Interviewer: The target is a bacterial TfoX N-terminal domain-containing protein: MTMSPNFREYLVDQLEPFGPVTAKRMFGGGGLFRDGTMFALIADDVLYLKADEQNQADFEDRGMGPFFYEKKDRKEPVKMSYWEVPPNVLEDPGELCQWAVRAWEAARRSGTGKKNKKKAGAAPGGAQ

The starting binder is an antibody Fv: VH: QITLKESGPTLVKPTQTLTLTCTFSGFSADDENVILSWIRQPPGKALEWLASIYGFEAEYYNPSLKSRLTVTKDTSKNQVVLTMTNMDPVDTATYYCARFDFLGFSYWGQGTLVTVSS VL: DIQMTQSPSSLSTSVGDRVTITCRASQDIDDYLAWYQQKPGKAPKLLIYDATNLVSGVASRFSGSGSGTDFTFTISSLQPEDVATYFCQQNGGESWTFGQGTKLEIK

Predicted starting complex, target first:
């Protein structure tokens, strides 16, 4: 996995209106953080944003897919909850920041331990 | 109140497979930002990173040892398991479980000494 | 694989002295470097992260500097409880590597 210094700097600059973003390296790739919450993954200089059932359709409607991780002894790759940003969104700071807000919100929902459960029908009140 | 504790055999014969378990508490096994790692230290020598598991199932291995290593996570038991094949006397070391928090390895188990001898 | 070369391998000095330890990375790791203290029979303790940032609760006599390939760890005034092995660790690459350590003793 790779996050080049130039790509890191480009993304931080593009996301300035979204808020202060910290880039941290992870096994050669990277993660983007805001207020201690990781909302993006970078692998091979490709930006992936956190998605859940509330924003995933944005990616699917643009023909984008999730990041897949190969696991040693498994035939099938392991799907992660980070989805590739369309090129036209990446190039537009205004749209990129809007998508980043939704990704950050999805990451925050995951931190409560209830994000995936409100769609599974076990959520309190059942009104999801 | 984050804790990590290594368990497993302390004596292994050459060619055998070592299996070590790290039992942890004080954080969720499903936390995407948690990186759990195995690090060893031969007596009087440098630390050597062996393997890590990140998020749900992302696995990373020291490339010089990758063919001998397998790391798995059992979220129902709050455990990370390391398997290392074909043990040799040079693999005698203290084996640590540690948590990386994007600053560094801030939390360590006490370590377990594994001796490989005939 | 990023190699970390640490210098010196051992150092014996007096209480109150300034201690300087260096690490050199085989390639640019920006500021993705940590410093640890390890006392005999104990697990390592993280002192400094991102080359220069002191961990909360760590004594202010410890400091770090550098970026790129050349890094320095400093104890401004050595105390008796600082007898330990000190080492760096890079986390800028695809694998994580440690320096071989500097054993610090008091004369």

Where do they meet?

Designer: Around a hydrophobic patch formed by the target's Met26, Phe27, Phe33 and Met38, with the basic Arg8, Lys24, Arg25, Lys50 and Lys71 also at the site. Binder residues carry H: or L: for the heavy or light chain, numbered sequentially along each; target residues have no prefix. All structures and outcomes here are computed, so each verdict comes from a prediction rather than an experiment.

Interviewer: The first trial is H:Tyr54Trp, in CDR-H2. How does it fare?

Designer: It comes out ahead in the prediction and becomes the incumbent, the design on which the next substitution is made and judged. Tyrosine rests against Met26, while tryptophan also reaches Met38 and Leu41. The larger ring probably covers this greasy surface better, though the binder's pose shifts too.

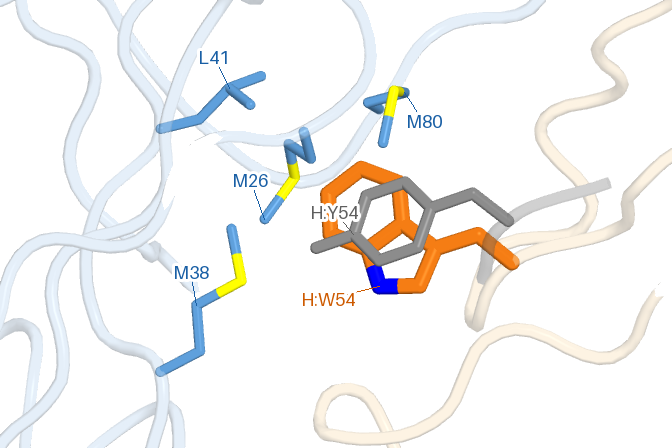
H:Tyr54Trp, with the old side chain in gray, the new one in orange, and the target's Met26, Met38, Leu41 and Met80 in blue. Here and below, any dashes link polar atoms that lie close in one sampled model; only those that persist from model to model count as bonds in the text.

Interviewer: What about H:Phe102Glu, in CDR-H3?

Designer: Predicted affinity rises, and the substitution is kept. Phenylalanine lies against Lys24, Met26 and Phe33; glutamate still touches Phe33, and its backbone hydrogen-bonds to Lys24. The binder moves again: H:Asp31 meets Gly111, H:Ile35 meets Met26, and H:Asn33 replaces H:Glu32 in bonding to Tyr82. An acid may suit the neighborhood of Lys24, but the gain could also come from this rearrangement.

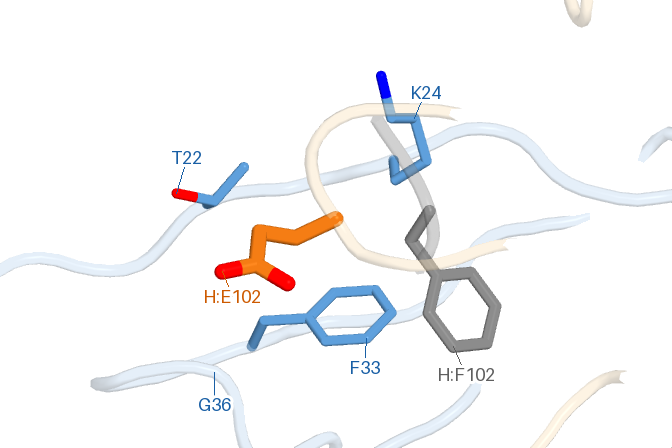
H:Phe102Glu near Lys24, Phe33 and Gly36, with the old binder laid onto the new pose.

Interviewer: And H:Asn33Glu, in CDR-H1?

Designer: Predicted affinity is about level, so asparagine stays. Both residues nestle against Met38 and hydrogen-bond to its backbone. Glutamate gives up the bond to Tyr82, and the CDR-H2 contacts with Tyr69 reshuffle, with no clear net effect.

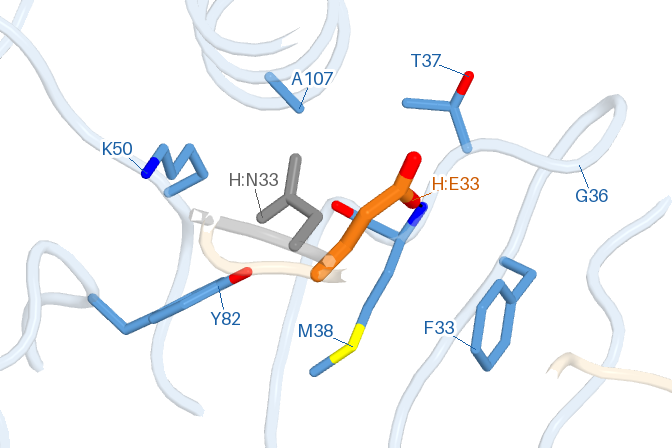
H:Asn33Glu with Met38, Lys50 and Tyr82.

Interviewer: What does L:Asn91Asp do in CDR-L3?

Designer: It ties in the prediction and is not kept. A hydrogen bond to the backbone of Arg25 gives way to a salt bridge with Lys24, while H:Glu102 loses its backbone bond to that lysine. The gain and losses may cancel.

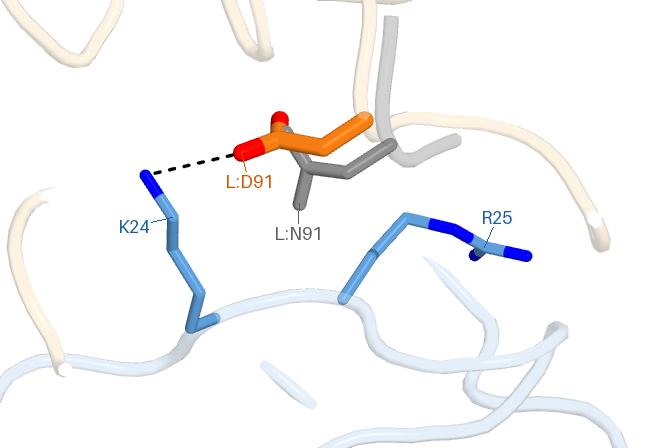
L:Asn91Asp beside Lys24 and Arg25.

Interviewer: And L:Asn91Thr at the same position?

Designer: It is predicted to bind about as well, and the incumbent stands. Threonine only grazes Lys24 and Arg25, which suggests that asparagine's hydrogen bond is dispensable.

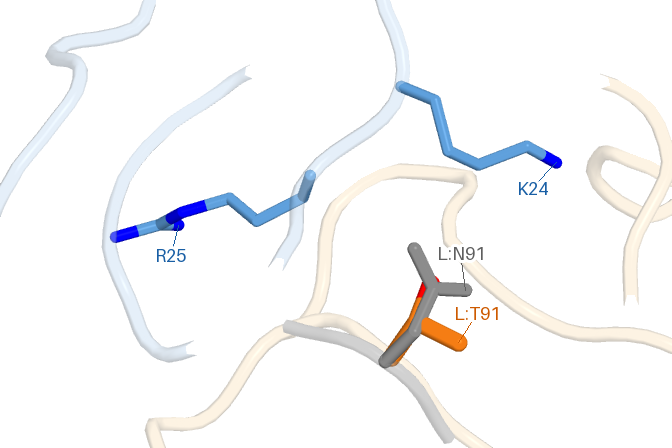
L:Asn91Thr beside Lys24 and Arg25.

Interviewer: Back in CDR-H2, how does H:Tyr60Phe compare?

Designer: It is predicted to stabilize the complex and joins the incumbent. Either ring sits against Phe27 and Tyr69, so the local contacts do not explain the gain. Removing the hydroxyl may make the ring easier to bury. Elsewhere, H:Glu102 picks up a hydrogen bond to the backbone of Gly36.

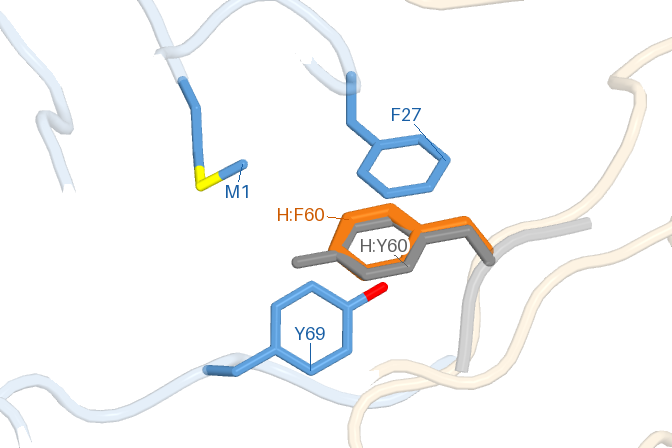
H:Tyr60Phe with Met1, Phe27 and Tyr69.

Interviewer: What happens with L:Asp31Ile, in CDR-L1?

Designer: The prediction hardly moves, and aspartate remains. Its salt bridge to Arg8 disappears, isoleucine finds no lasting partner, and L:Tyr32 stops leaning on Arg8. That particular bridge seems to contribute little.

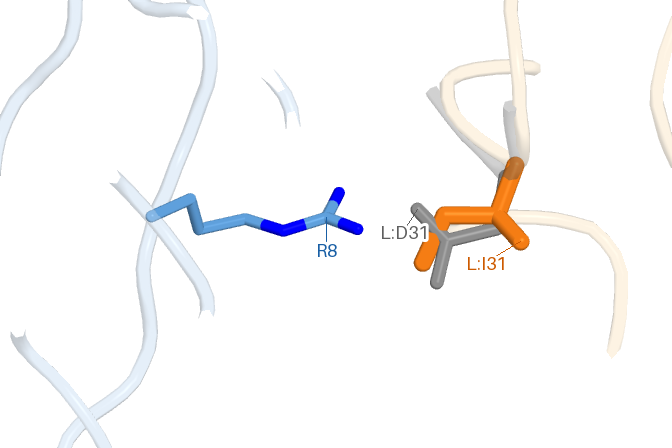
L:Asp31Ile and the target's Arg8.

Interviewer: And L:Asp50His, in CDR-L2?

Designer: Predicted affinity falls. Aspartate forms a salt bridge with Lys24, whereas histidine touches Thr22 and hydrogen-bonds to the backbone of Ala23. Even with L:Asn91 now against Lys24, these contacts apparently cannot replace the charge pair.

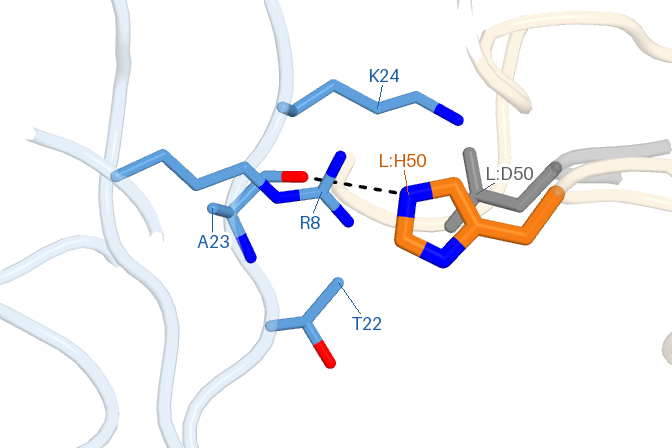
L:Asp50His with Thr22, Ala23 and Lys24.

Interviewer: What about L:Asp50Arg?

Designer: It comes out far behind in the prediction, so L:Asp50 stays. The Lys24 bridge is lost again, a positive charge now sits close to Arg8, and L:Tyr32 no longer rests on Arg8. Repulsion on top of lost attraction would explain why arginine costs more than histidine.

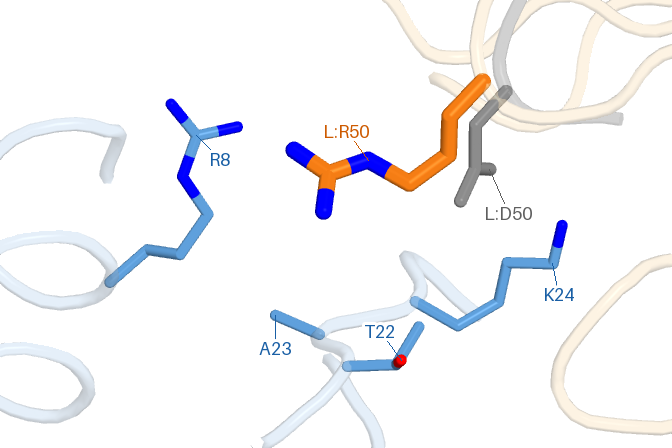
L:Asp50Arg with Arg8 and Lys24.

Interviewer: Returning to CDR-H1, how does H:Asn33Leu do?

Designer: It is predicted to bind much worse and is dropped. Leucine touches Met38 and Ala107, but its side chain cannot hydrogen-bond to Tyr82 or the Met38 backbone. The salt bridge from H:Glu57 to Lys71 also goes. Since glutamate keeps the Met38 bond and is tolerated, that bond is probably the important one: covering a backbone polar group without giving it a partner is costly.

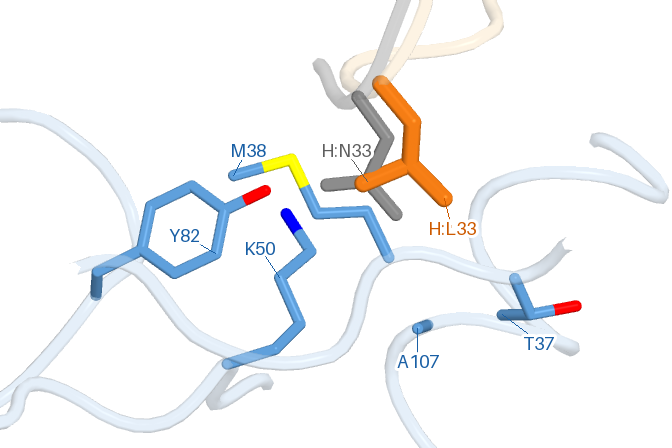
H:Asn33Leu with Met38, Tyr82 and Ala107.

Interviewer: And L:Asp30Leu, in CDR-L1?

Designer: Predicted binding is essentially unchanged, and the incumbent holds. Aspartate at this stage only brushes Pro5. Leucine settles against it, while L:Tyr32 loses contact with Lys24, so the added hydrophobic contact brings no net benefit.

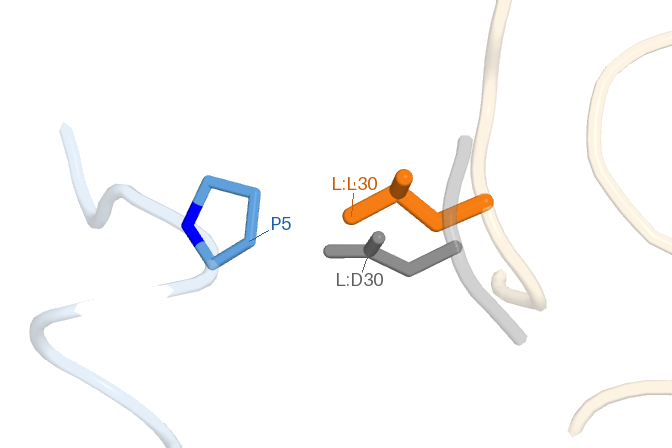
L:Asp30Leu beside Pro5.

Interviewer: What does the trial of L:Asn91Tyr, in CDR-L3, show?

Designer: It is predicted to destabilize the complex, so asparagine is retained. Tyrosine trades the Arg25 backbone bond for packing and a hydrogen bond with Lys24, and L:Tyr32 loses its own contact with that lysine. With the smaller aspartate and threonine both tolerated, bulk is the likely problem.

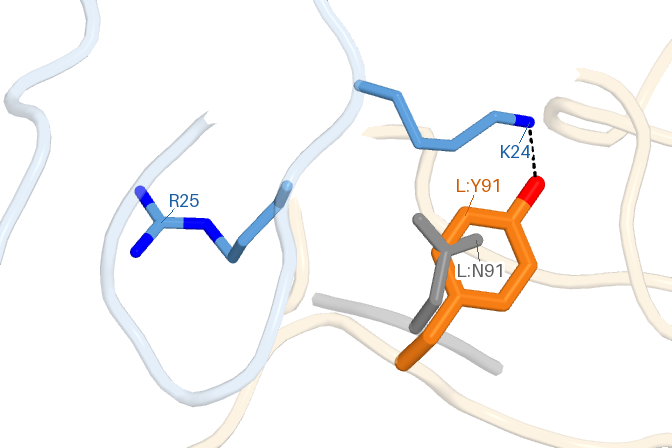
L:Asn91Tyr beside Lys24 and Arg25.

Interviewer: How about L:Tyr32Asp, in CDR-L1?

Designer: This variant is predicted to bind better and becomes the incumbent. Tyrosine hydrogen-bonds to Arg8 and lies along Arg8, Lys24 and Arg25. Aspartate stays against Arg25 and forms salt bridges with both arginines, and L:Asp30 gains a bridge to Arg25. Matching the charge of this basic patch seems to outweigh the hydrogen bonds lost from H:Glu102 to Gly36 and from the L:Gly92 backbone to Arg25.

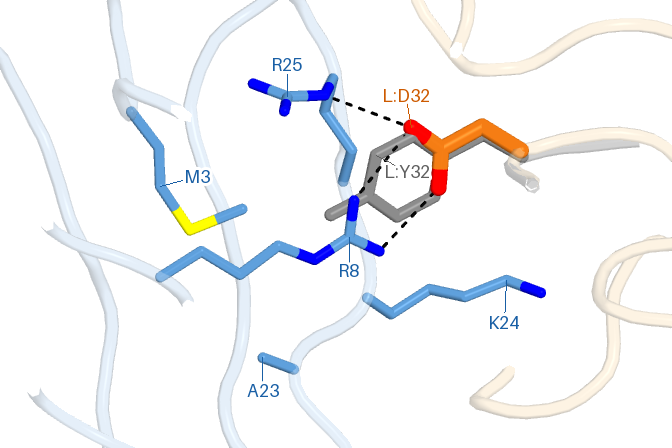
L:Tyr32Asp with Arg8, Lys24 and Arg25.

Interviewer: And H:Glu102Leu, in CDR-H3?

Designer: It falls behind in the prediction, and glutamate stays. Leucine keeps the backbone bond to Lys24 and the contact with Phe33, and even reaches Gly36, so contacts alone do not explain the result. Glutamate's lead over both phenylalanine and leucine suggests a preference for negative charge or polarity near Lys24, even without a salt bridge.

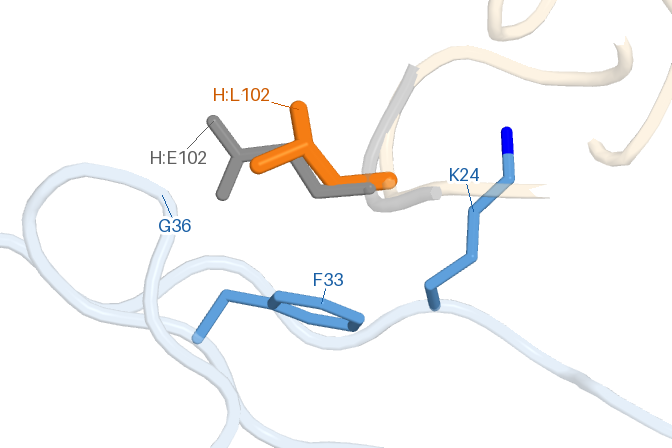
H:Glu102Leu with Lys24, Phe33 and Gly36.

Interviewer: What about its neighbor, with H:Asp101Phe?

Designer: Predicted affinity falls sharply, and the substitution is discarded. Aspartate only skims Lys24 and Phe33, and phenylalanine scarcely reaches Gly36. The larger changes are in CDR-H1: H:Glu32 loses its packing with Met80 and Ser81 and its bond to the Ser81 backbone, bonding instead to Tyr82, while H:Asn33 meets Thr37. The aspartate may support the shape of the binding loops, though that is an inference.

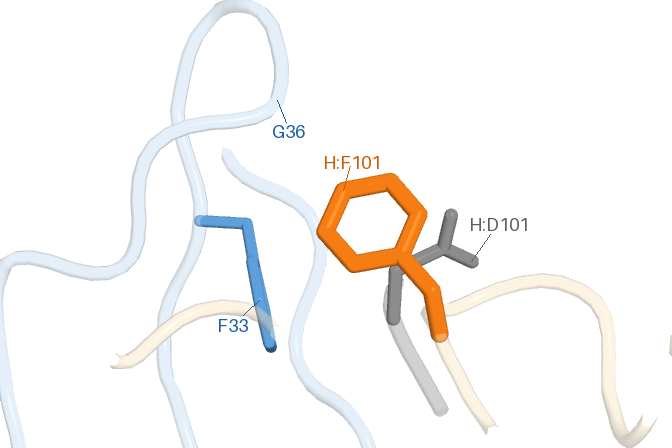
H:Asp101Phe near Phe33 and Gly36.

Interviewer: Which design is best overall?

Designer: The one carrying H:Tyr54Trp, H:Tyr60Phe, H:Phe102Glu and L:Tyr32Asp. It comes out far ahead of the start in the prediction, with a confidently modelled interface: VH: QITLKESGPTLVKPTQTLTLTCTFSGFSADDENVILSWIRQPPGKALEWLASIWGFEAEFYNPSLKSRLTVTKDTSKNQVVLTMTNMDPVDTATYYCARFDELGFSYWGQGTLVTVSS VL: DIQMTQSPSSLSTSVGDRVTITCRASQDIDDDLAWYQQKPGKAPKLLIYDATNLVSGVASRFSGSGSGTDFTFTISSLQPEDVATYFCQQNGGESWTFGQGTKLEIK

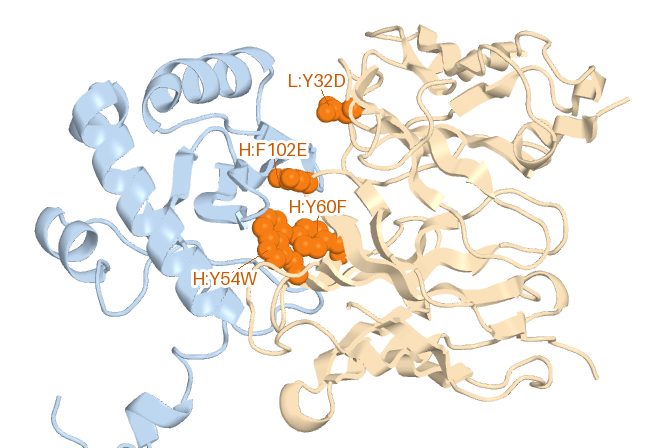
The whole final complex, with the target in pale blue, the binder in pale orange, and side chains that differ from the start as orange spheres.

Interviewer: So what does this target want from a binder?

Designer: The predictions favor aromatic rings on its hydrophobic patch: a large one at H:Trp54, over Met26, Met38 and Leu41, and one without a hydroxyl at H:Phe60, against Phe27 and Tyr69. H:Ile35, H:Trp49 and L:Trp96 also surround Phe27, although no trial tests them.

Near the basic residues, they favor acids: L:Asp50 for Lys24, L:Asp32 for Arg8 and Arg25, and H:Glu102 close to Lys24. The untested bridges from H:Glu32 to Lys50, and from H:Glu57 and H:Glu59 to Lys71, fit that pattern, but the acids at L:30 and L:31 are each replaceable in the design where they are tried. At H:33, the preference is for a polar side chain that can bond to the backbone of Met38.

The predictions argue against positive charge at L:50, a bulky ring at L:91, and hydrophobic side chains at H:33 or H:102. They also favor keeping H:Asp101 over phenylalanine, however little that position touches the target.